Designing an antibody Fv against a putative bacterial transcriptional regulator

An arginine on a helix, next to a phenylalanine and one turn from a glutamate, marks the site addressed here on a putative transcriptional regulator from bacteria. The binder is an antibody Fv. All structures and outcomes below come from computation, not from experiment.

Target sequence: MNQSRRAILLALGNLVKKRRTELGISQEELGFRANLDRTYISGIERGVRNPSLTALVSLAKGLSLTVSTLLNGLEVEVDEIE

Starting design: VH: QVQLQESGPGLVKPSETLSLTCTVSGFSISDYDWHWVRQAPGKGLEWLGVINTEGYKKYNTPFTSRLTISVDTSKNQFSLKLSSVTAADTAVYYCARILKSAFDHWGQGTLVTVSS VL: EIVLTQSPDFQSVTPKEKVTITCRASQSVSNYLHWYQQKPDQSPKLLIKHATTLESGIPSRFSGSGSGTDFTLTINSLEAEDAATYYCQQTLEAPYTFGQGTKLEIK

Folding the sequences together gives this model.
Amino acid sequence: MNQSRRAILLALGNLVKKRRTELGISQEELGFRANLDRTYISGIERGVRNPSLTALVSLAKGLSLTVSTLLNGLEVEVDEIE
Amino acid sequence: QVQLQESGPGLVKPSETLSLTCTVSGFSISDYDWHWVRQAPGKGLEWLGVINTEGYKKYNTPFTSRLTISVDTSKNQFSLKLSSVTAADTAVYYCARILKSAFDHWGQGTLVTVSS
Amino acid sequence: EIVLTQSPDFQSVTPKEKVTITCRASQSVSNYLHWYQQKPDQSPKLLIKHATTLESGIPSRFSGSGSGTDFTLTINSLEAEDAATYYCQQTLEAPYTFGQGTKLEIK
Repeated sequence: MNQSRRAILLALGNLVKKRRTELGISQEELGFRANLDRTYISGIERGVRNPSLTALVSLAKGLSLTVSTLLNGLEVEVDEIE
Repeated sequence: QVQLQESGPGLVKPSETLSLTCTVSGFSISDYDWHWVRQAPGKGLEWLGVINTEGYKKYNTPFTSRLTISVDTSKNQFSLKLSSVTAADTAVYYCARILKSAFDHWGQGTLVTVSS
Repeated sequence: EIVLTQSPDFQSVTPKEKVTITCRASQSVSNYLHWYQQKPDQSPKLLIKHATTLESGIPSRFSGSGSGTDFTLTINSLEAEDAATYYCQQTLEAPYTFGQGTKLEIK
């Protein structure tokens, strides 16, 4: 498993959960708004799903954000091992 | 046929705990988010909070210290407890289901009067 | 907290006339704005969801318009059974909030 990839996915998951919590909505409700299954949302938030670009666009819409705003806090750490 | 039905005591003394149960039939309680809303006599609607079976819950800010919403999957029920009640808590209490961001099913409502 | 302000608070209306009720949000709610009808001693009934979508089983004389902060419920040819209180509600973010209500009565 690539640790750099895991770190990116965890950071994304944290950003998604932070925004969803700010809105005060459930993962089920976010799934409806983003047209994604609740289990897919849960996987993103736990950092175990690598969403496609189109899924990111849908997710940002469900969070009432642009993709650029959603990803603005995303940080990529250099992984020591590939 | 989907039915939501509130039940509980209609009269509660000041400083005591108001306790209500919503019985859900026609749907599994595990499939949706479940809400409590109240309406003081002659007044508008006030959202109280939400729960689901996945561990999500959220309470309206004024009630965070007094309100507990819980779910019992074995009985297909969810419930509300509001502690330290006053006359201001006299209201009709509704349970409701949200579907695709809108409240599409409501219980019939139950009046709870807070009085000595 | 998002405040919804309805106008008017009360309106007395002649049957068959057009009725317009407005709802203004204190900040954008996109299309997460819904309309409910409540008759005396009854629970609220969903009429319009997502600003414009008529709920199944609701007569076509009801319609909704708007997005963002300004929304309108229209009853196009009022009937006697439409005497009720009407509420707008936002569900963009918790706490979910309702307008103060608009009471319609028949002249």

Binder residues carry H: for the heavy chain or L: for the light chain, while target residues, such as that arginine, Arg33, have no prefix. Numbering is sequential along each chain. Each candidate is made from and compared with the current lead, the best design so far.

1. Problem: L:Thr91, in CDR-L3, hydrogen-bonds to Arg33 through its backbone. What does L:p.Thr91Ser do? Solution: The ranking is about the same, and threonine stays. Serine keeps the backbone bond, which suggests that the threonine methyl group contributes little.

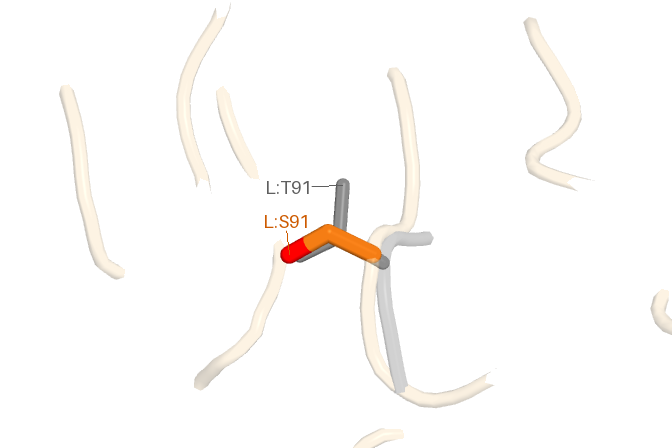
L:p.Thr91Ser, with the old side chain gray and the new one orange; target residues, blue in close-ups, are too distant to be drawn here. Here and below, any dashes link polar atoms that lie close in one sampled model; a bond that most other predictions lack is treated as absent in the text.

2. Problem: L:Ala94 shares a backbone-to-backbone hydrogen bond with Leu23 and rests against Gly24. How does L:p.Ala94Arg fare? Solution: It ranks far lower. No reliable binding pose emerges, plausibly because a long, charged side chain cannot fit where the two backbones approach so closely.

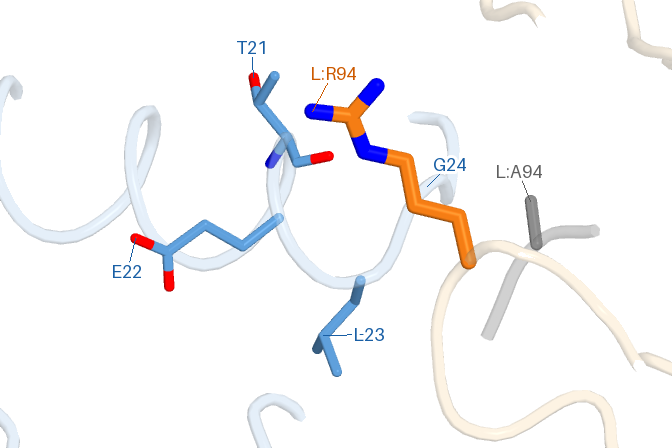
L:p.Ala94Arg beside target Thr21, Glu22, Leu23 and Gly24.

3. Problem: H:Ser101, in CDR-H3, hydrogen-bonds to Glu29. What follows from H:p.Ser101Arg? Solution: Predicted affinity decreases sharply. The Fv can no longer be placed with confidence. Arginine could in principle pair with glutamate, but it probably needs more room than this position offers.

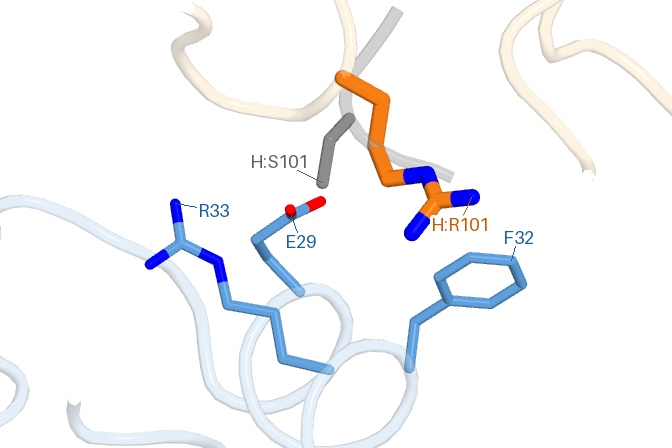
H:p.Ser101Arg with target Glu29, Phe32 and Arg33.

4. Problem: L:Tyr32, in CDR-L1, lies against Arg33. What happens when L:p.Tyr32His changes the ring? Solution: The modelled interface deteriorates badly, leaving no dependable pose. Tyrosine's broad, electron-rich ring generally suits a positive arginine, and the smaller histidine ring is likely a poorer partner.

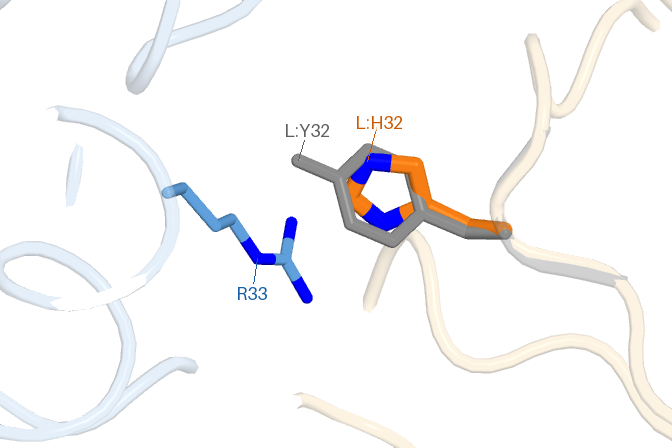
L:p.Tyr32His, overlaid on the earlier design's pose, with target Arg33.

5. Problem: The backbone of L:Leu92 also hydrogen-bonds to Arg33. Where does L:p.Leu92Gln rank? Solution: It is roughly level with the current lead and is not carried forward. The bond persists, so a hydrophobic side chain seems unnecessary here.

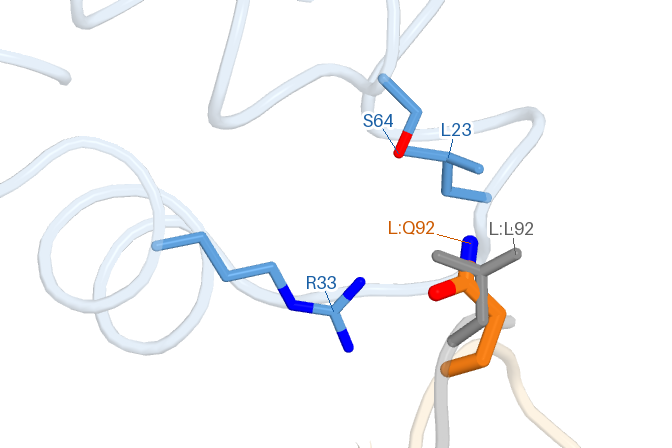
L:p.Leu92Gln near target Leu23, Arg33 and Ser64.

6. Problem: H:Lys100, in CDR-H3, sits against Phe32. What is expected of H:p.Lys100Tyr? Solution: It is expected to hurt greatly. With no trustworthy pose, the cause is uncertain, but a rigid ring may be unable to follow the path of lysine's flexible chain along the phenylalanine.

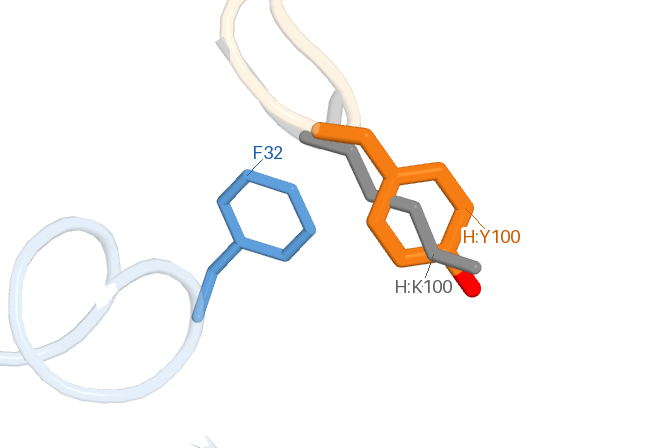
H:p.Lys100Tyr, overlaid on the earlier design's pose, with target Phe32.

7. Problem: H:Glu54, in CDR-H2, leans on Arg38 and forms a salt bridge with it. What does shortening it with H:p.Glu54Asp do? Solution: The candidate ranks higher and becomes the current lead. Aspartate keeps the salt bridge without the packing. A shorter acid may lose less freedom on pairing, although the contacts alone do not explain the gain.

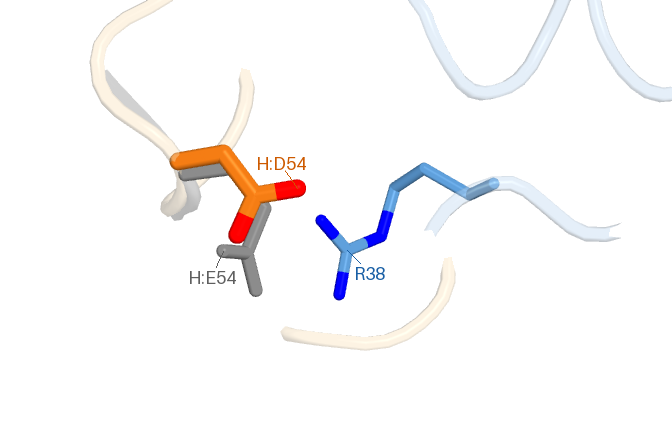
H:p.Glu54Asp beside target Arg38.

8. Problem: H:p.Lys100Leu replaces the lysine touching Phe32 with a branched hydrocarbon. How does the complex respond? Solution: The substitution is predicted to destabilize it severely, and no clear pose remains. Since both leucine and tyrosine do poorly, hydrophobic surface alone seems insufficient; lysine's reach, flexibility or positive charge may be what suits the ring.

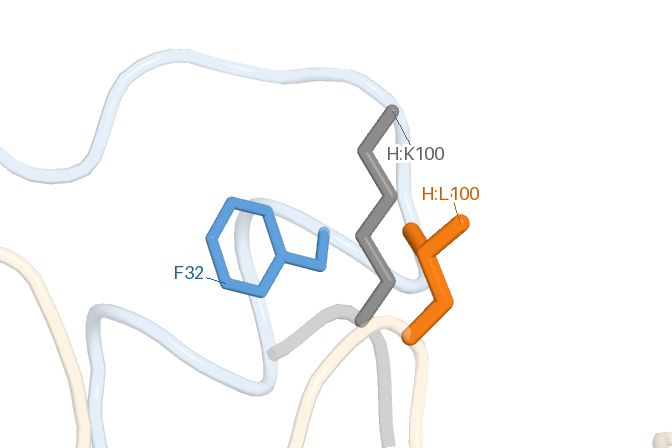
H:p.Lys100Leu beside target Phe32.

9. Problem: L:Leu92 meets Arg33 through its main chain. What if L:p.Leu92Gly removes the side chain? Solution: The candidate ranks much lower, with its placement unresolved. Glutamine is tolerated here, so the likely trouble is glycine's flexibility, which could loosen the loop that presents the backbone to Arg33.

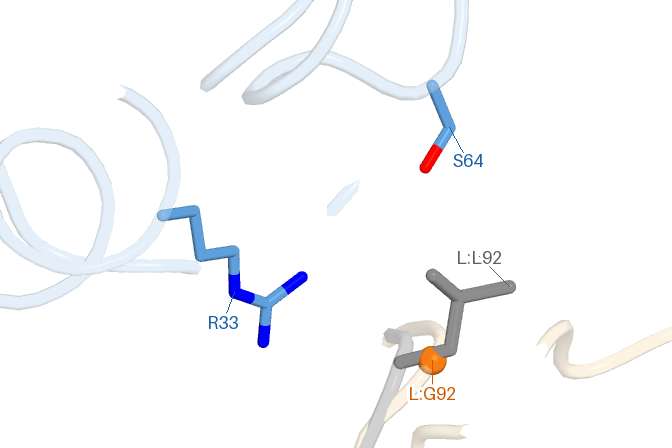
L:p.Leu92Gly, overlaid on the earlier design's pose, with target Arg33 and Ser64.

10. Problem: In the current lead, H:Ser101 hydrogen-bonds to Glu29 through both backbone and side chain. How does H:p.Ser101Arg fare with H:Asp54 present? Solution: Predicted affinity again decreases steeply, and again no reliable pose is found. The repeat supports the idea that Glu29 is best met here by a small polar residue.

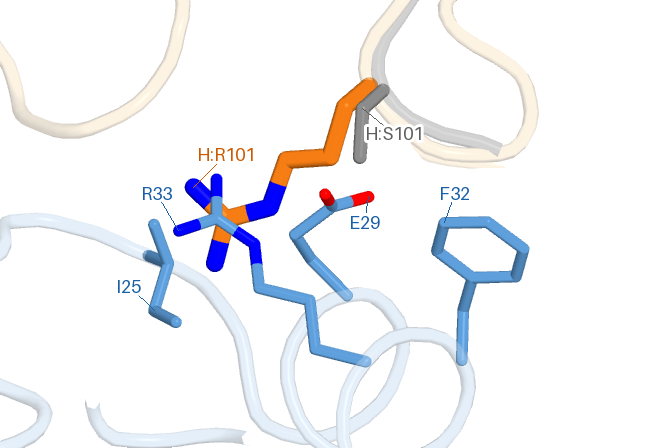
H:p.Ser101Arg, overlaid on the earlier design's pose, with target Ile25, Glu29, Phe32 and Arg33.

11. Problem: H:Tyr56, in CDR-H2, hydrogen-bonds to the backbone of Gly24 and Ile25 and contacts Ile25 and Ser26. What comes of H:p.Tyr56Arg? Solution: The ranking hardly moves, and tyrosine is retained. Arginine rests on Lys17 instead, with its positive charge near those of Lys17 and Arg20. The contacts do not explain why lost bonds and neighbouring like charges cost so little.

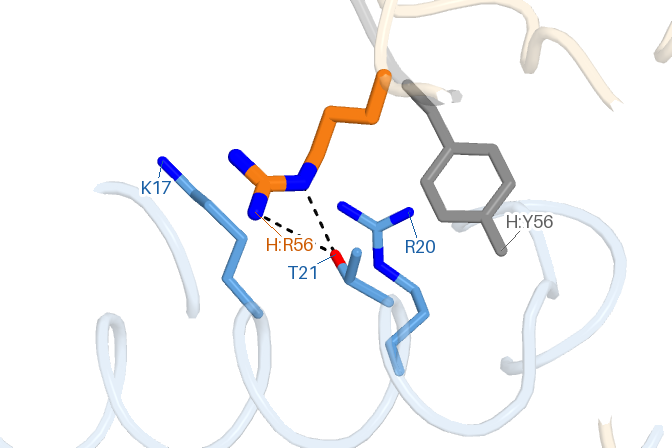
H:p.Tyr56Arg, with the old binder overlaid on the new pose, near target Lys17, Arg20 and Thr21.

12. Problem: H:Ile98, in CDR-H3, has no consistent contact with the target. What does H:p.Ile98Phe change? Solution: The modelled interface improves, making this the current lead. The ring packs against Glu29, the residue held by H:Ser101, and probably fills space that isoleucine cannot reach.

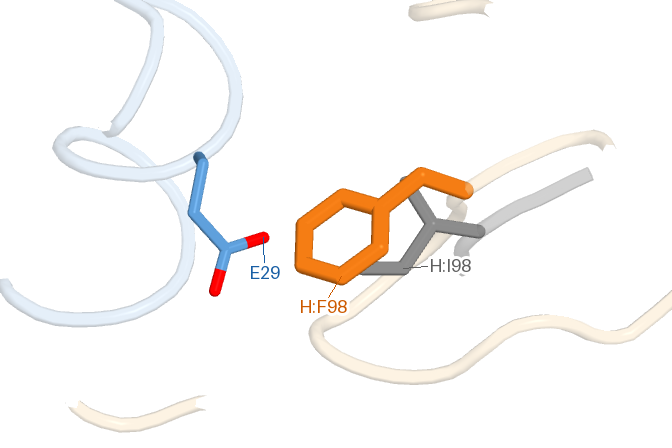
H:p.Ile98Phe beside target Glu29.

13. Problem: H:Asp54 forms a salt bridge with Arg38. With H:Phe98 in place, what does the reversal H:p.Asp54Glu do? Solution: Predicted affinity is essentially unchanged, so aspartate stays. Glutamate keeps the bridge and regains its packing against Arg38, while H:Tyr56 loses contact with Gly24. These changes may offset each other, and aspartate's earlier advantage appears to depend on context.

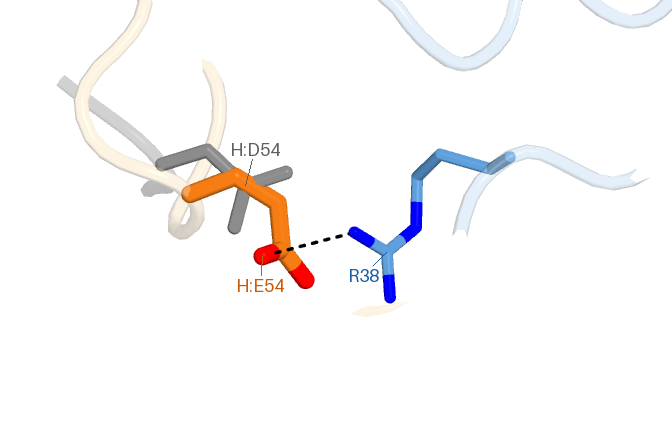
H:p.Asp54Glu beside target Arg38.

14. Problem: L:p.Thr91Asp puts an acid at a position whose backbone bonds to Arg33. What is the result? Solution: The candidate ranks far lower. Aspartate keeps the backbone bond and adds a salt bridge to Arg33, but it also lies close to Glu29. Repulsion between the acids, perhaps with the cost of burying a charge, likely outweighs the bridge; neutral threonine and serine avoid both penalties.

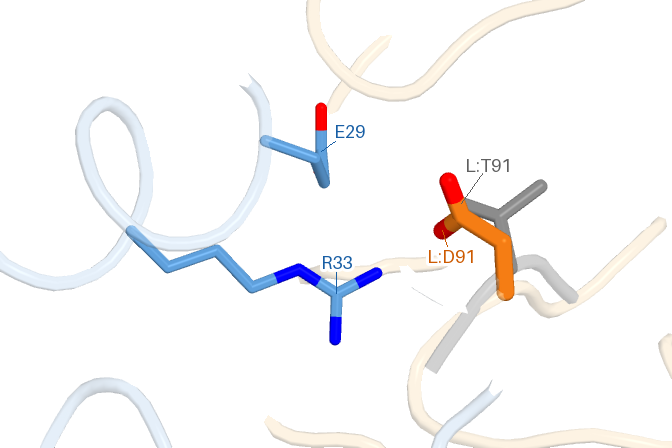
L:p.Thr91Asp with target Glu29 and Arg33.

15. Problem: L:Tyr96, in CDR-L3, hydrogen-bonds to the backbone of Gly24. What happens when L:p.Tyr96Phe removes its hydroxyl? Solution: Predicted affinity increases, and the candidate becomes the current lead. Phenylalanine only grazes Leu23, Gly24 and Ile25, and H:Tyr56 no longer rests on Gly24. The contacts do not account for the gain, though the hydroxyl may cost more to strip of water than its bond repays.

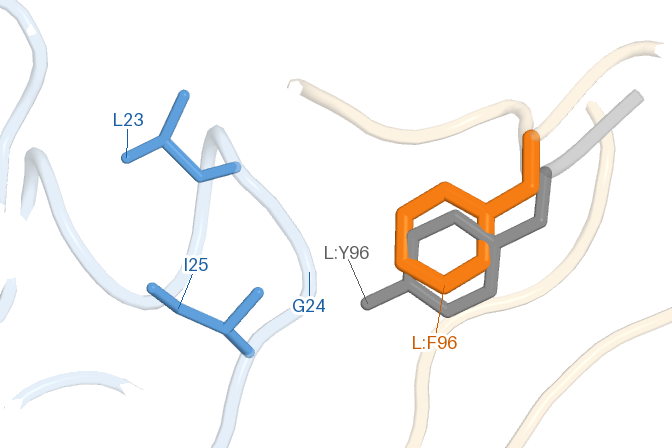
L:p.Tyr96Phe with target Leu23, Gly24 and Ile25.

16. Problem: H:Asp54 now makes its salt bridge with Arg20. How does H:p.Asp54Glu compare in this setting? Solution: It ranks about equally, and the current lead stands. Glutamate packs and pairs with Arg38 instead, suggesting that either arginine can serve as the partner.

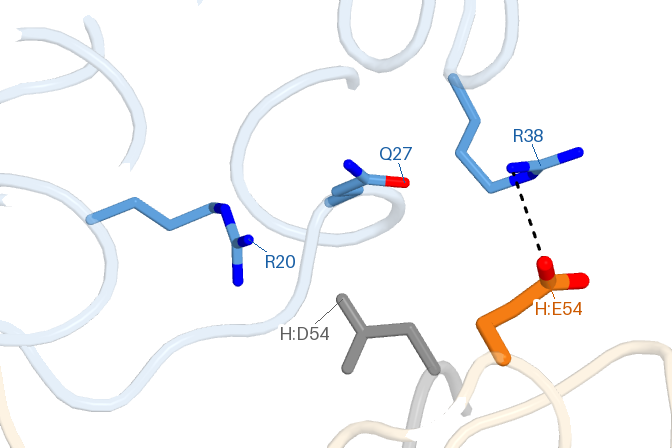
H:p.Asp54Glu with target Arg20, Gln27 and Arg38.

17. Problem: H:p.Asp54Ser takes away the charge that pairs with Arg20. What is the effect? Solution: The modelled interface is about as good as before, and aspartate is kept. Serine merely brushes Arg38, so the salt bridge seems to add little in this design, perhaps because water competes for the charges.

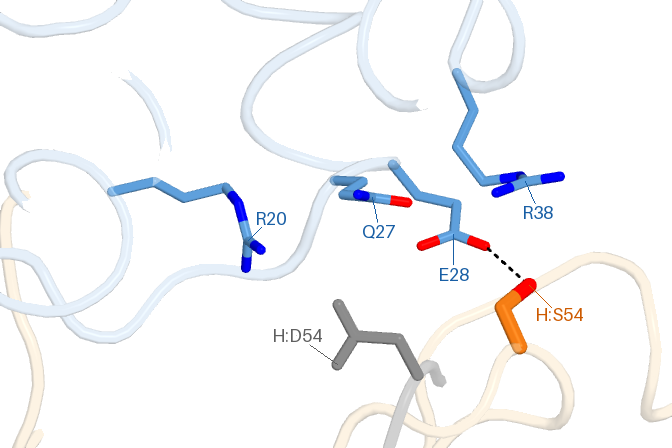
H:p.Asp54Ser with target Arg20, Gln27, Glu28 and Arg38.

The best design of the series carries H:p.Glu54Asp + H:p.Ile98Phe + L:p.Tyr96Phe. It ranks far higher than the start, and its interface is predicted with confidence.

Final design: VH: QVQLQESGPGLVKPSETLSLTCTVSGFSISDYDWHWVRQAPGKGLEWLGVINTDGYKKYNTPFTSRLTISVDTSKNQFSLKLSSVTAADTAVYYCARFLKSAFDHWGQGTLVTVSS VL: EIVLTQSPDFQSVTPKEKVTITCRASQSVSNYLHWYQQKPDQSPKLLIKHATTLESGIPSRFSGSGSGTDFTLTINSLEAEDAATYYCQQTLEAPFTFGQGTKLEIK

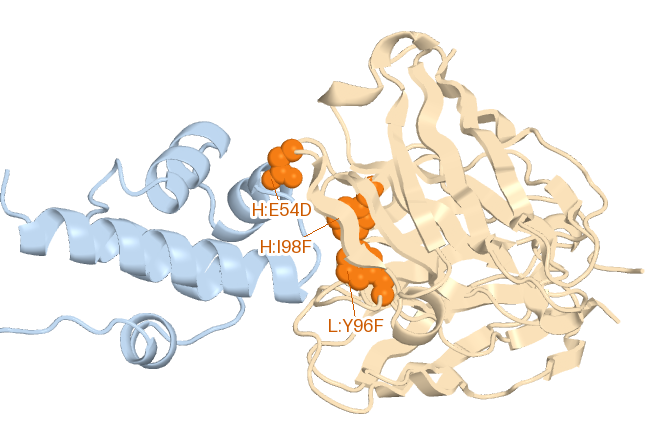
The whole final complex, with the target pale blue, the binder pale orange and the side chains that differ from the start as orange spheres.

What does this target want from a binder? The predictions favor a close fit around Glu29, Phe32 and Arg33. Glu29 is best served by small, polar H:Ser101 and the ring of H:Phe98. Phe32 lies against H:Lys100 and L:His50, with lysine strongly preferred to leucine or tyrosine. Arg33 takes the ring of L:Tyr32 and backbone bonds from L:Thr91 and L:Leu92; the former position suits a small neutral residue, and the latter accepts leucine or glutamine.

Around Leu23 and Gly24, the predictions favor compact L:Ala94 and phenylalanine over tyrosine at L:96. H:Asp33 hydrogen-bonds to nearby Ser26, although no candidate tests its importance. CDR-H2 is more forgiving: H:Tyr56, which contacts Thr21 in the final design, ties with arginine in an earlier one, and H:54 ultimately accepts aspartate, glutamate or serine.

The substitutions to avoid, by these predictions, are arginine at H:101 or L:94, histidine at L:32, glycine at L:92, leucine or tyrosine at H:100, and aspartate at L:91, where reaching Arg33 also brings the charge close to Glu29.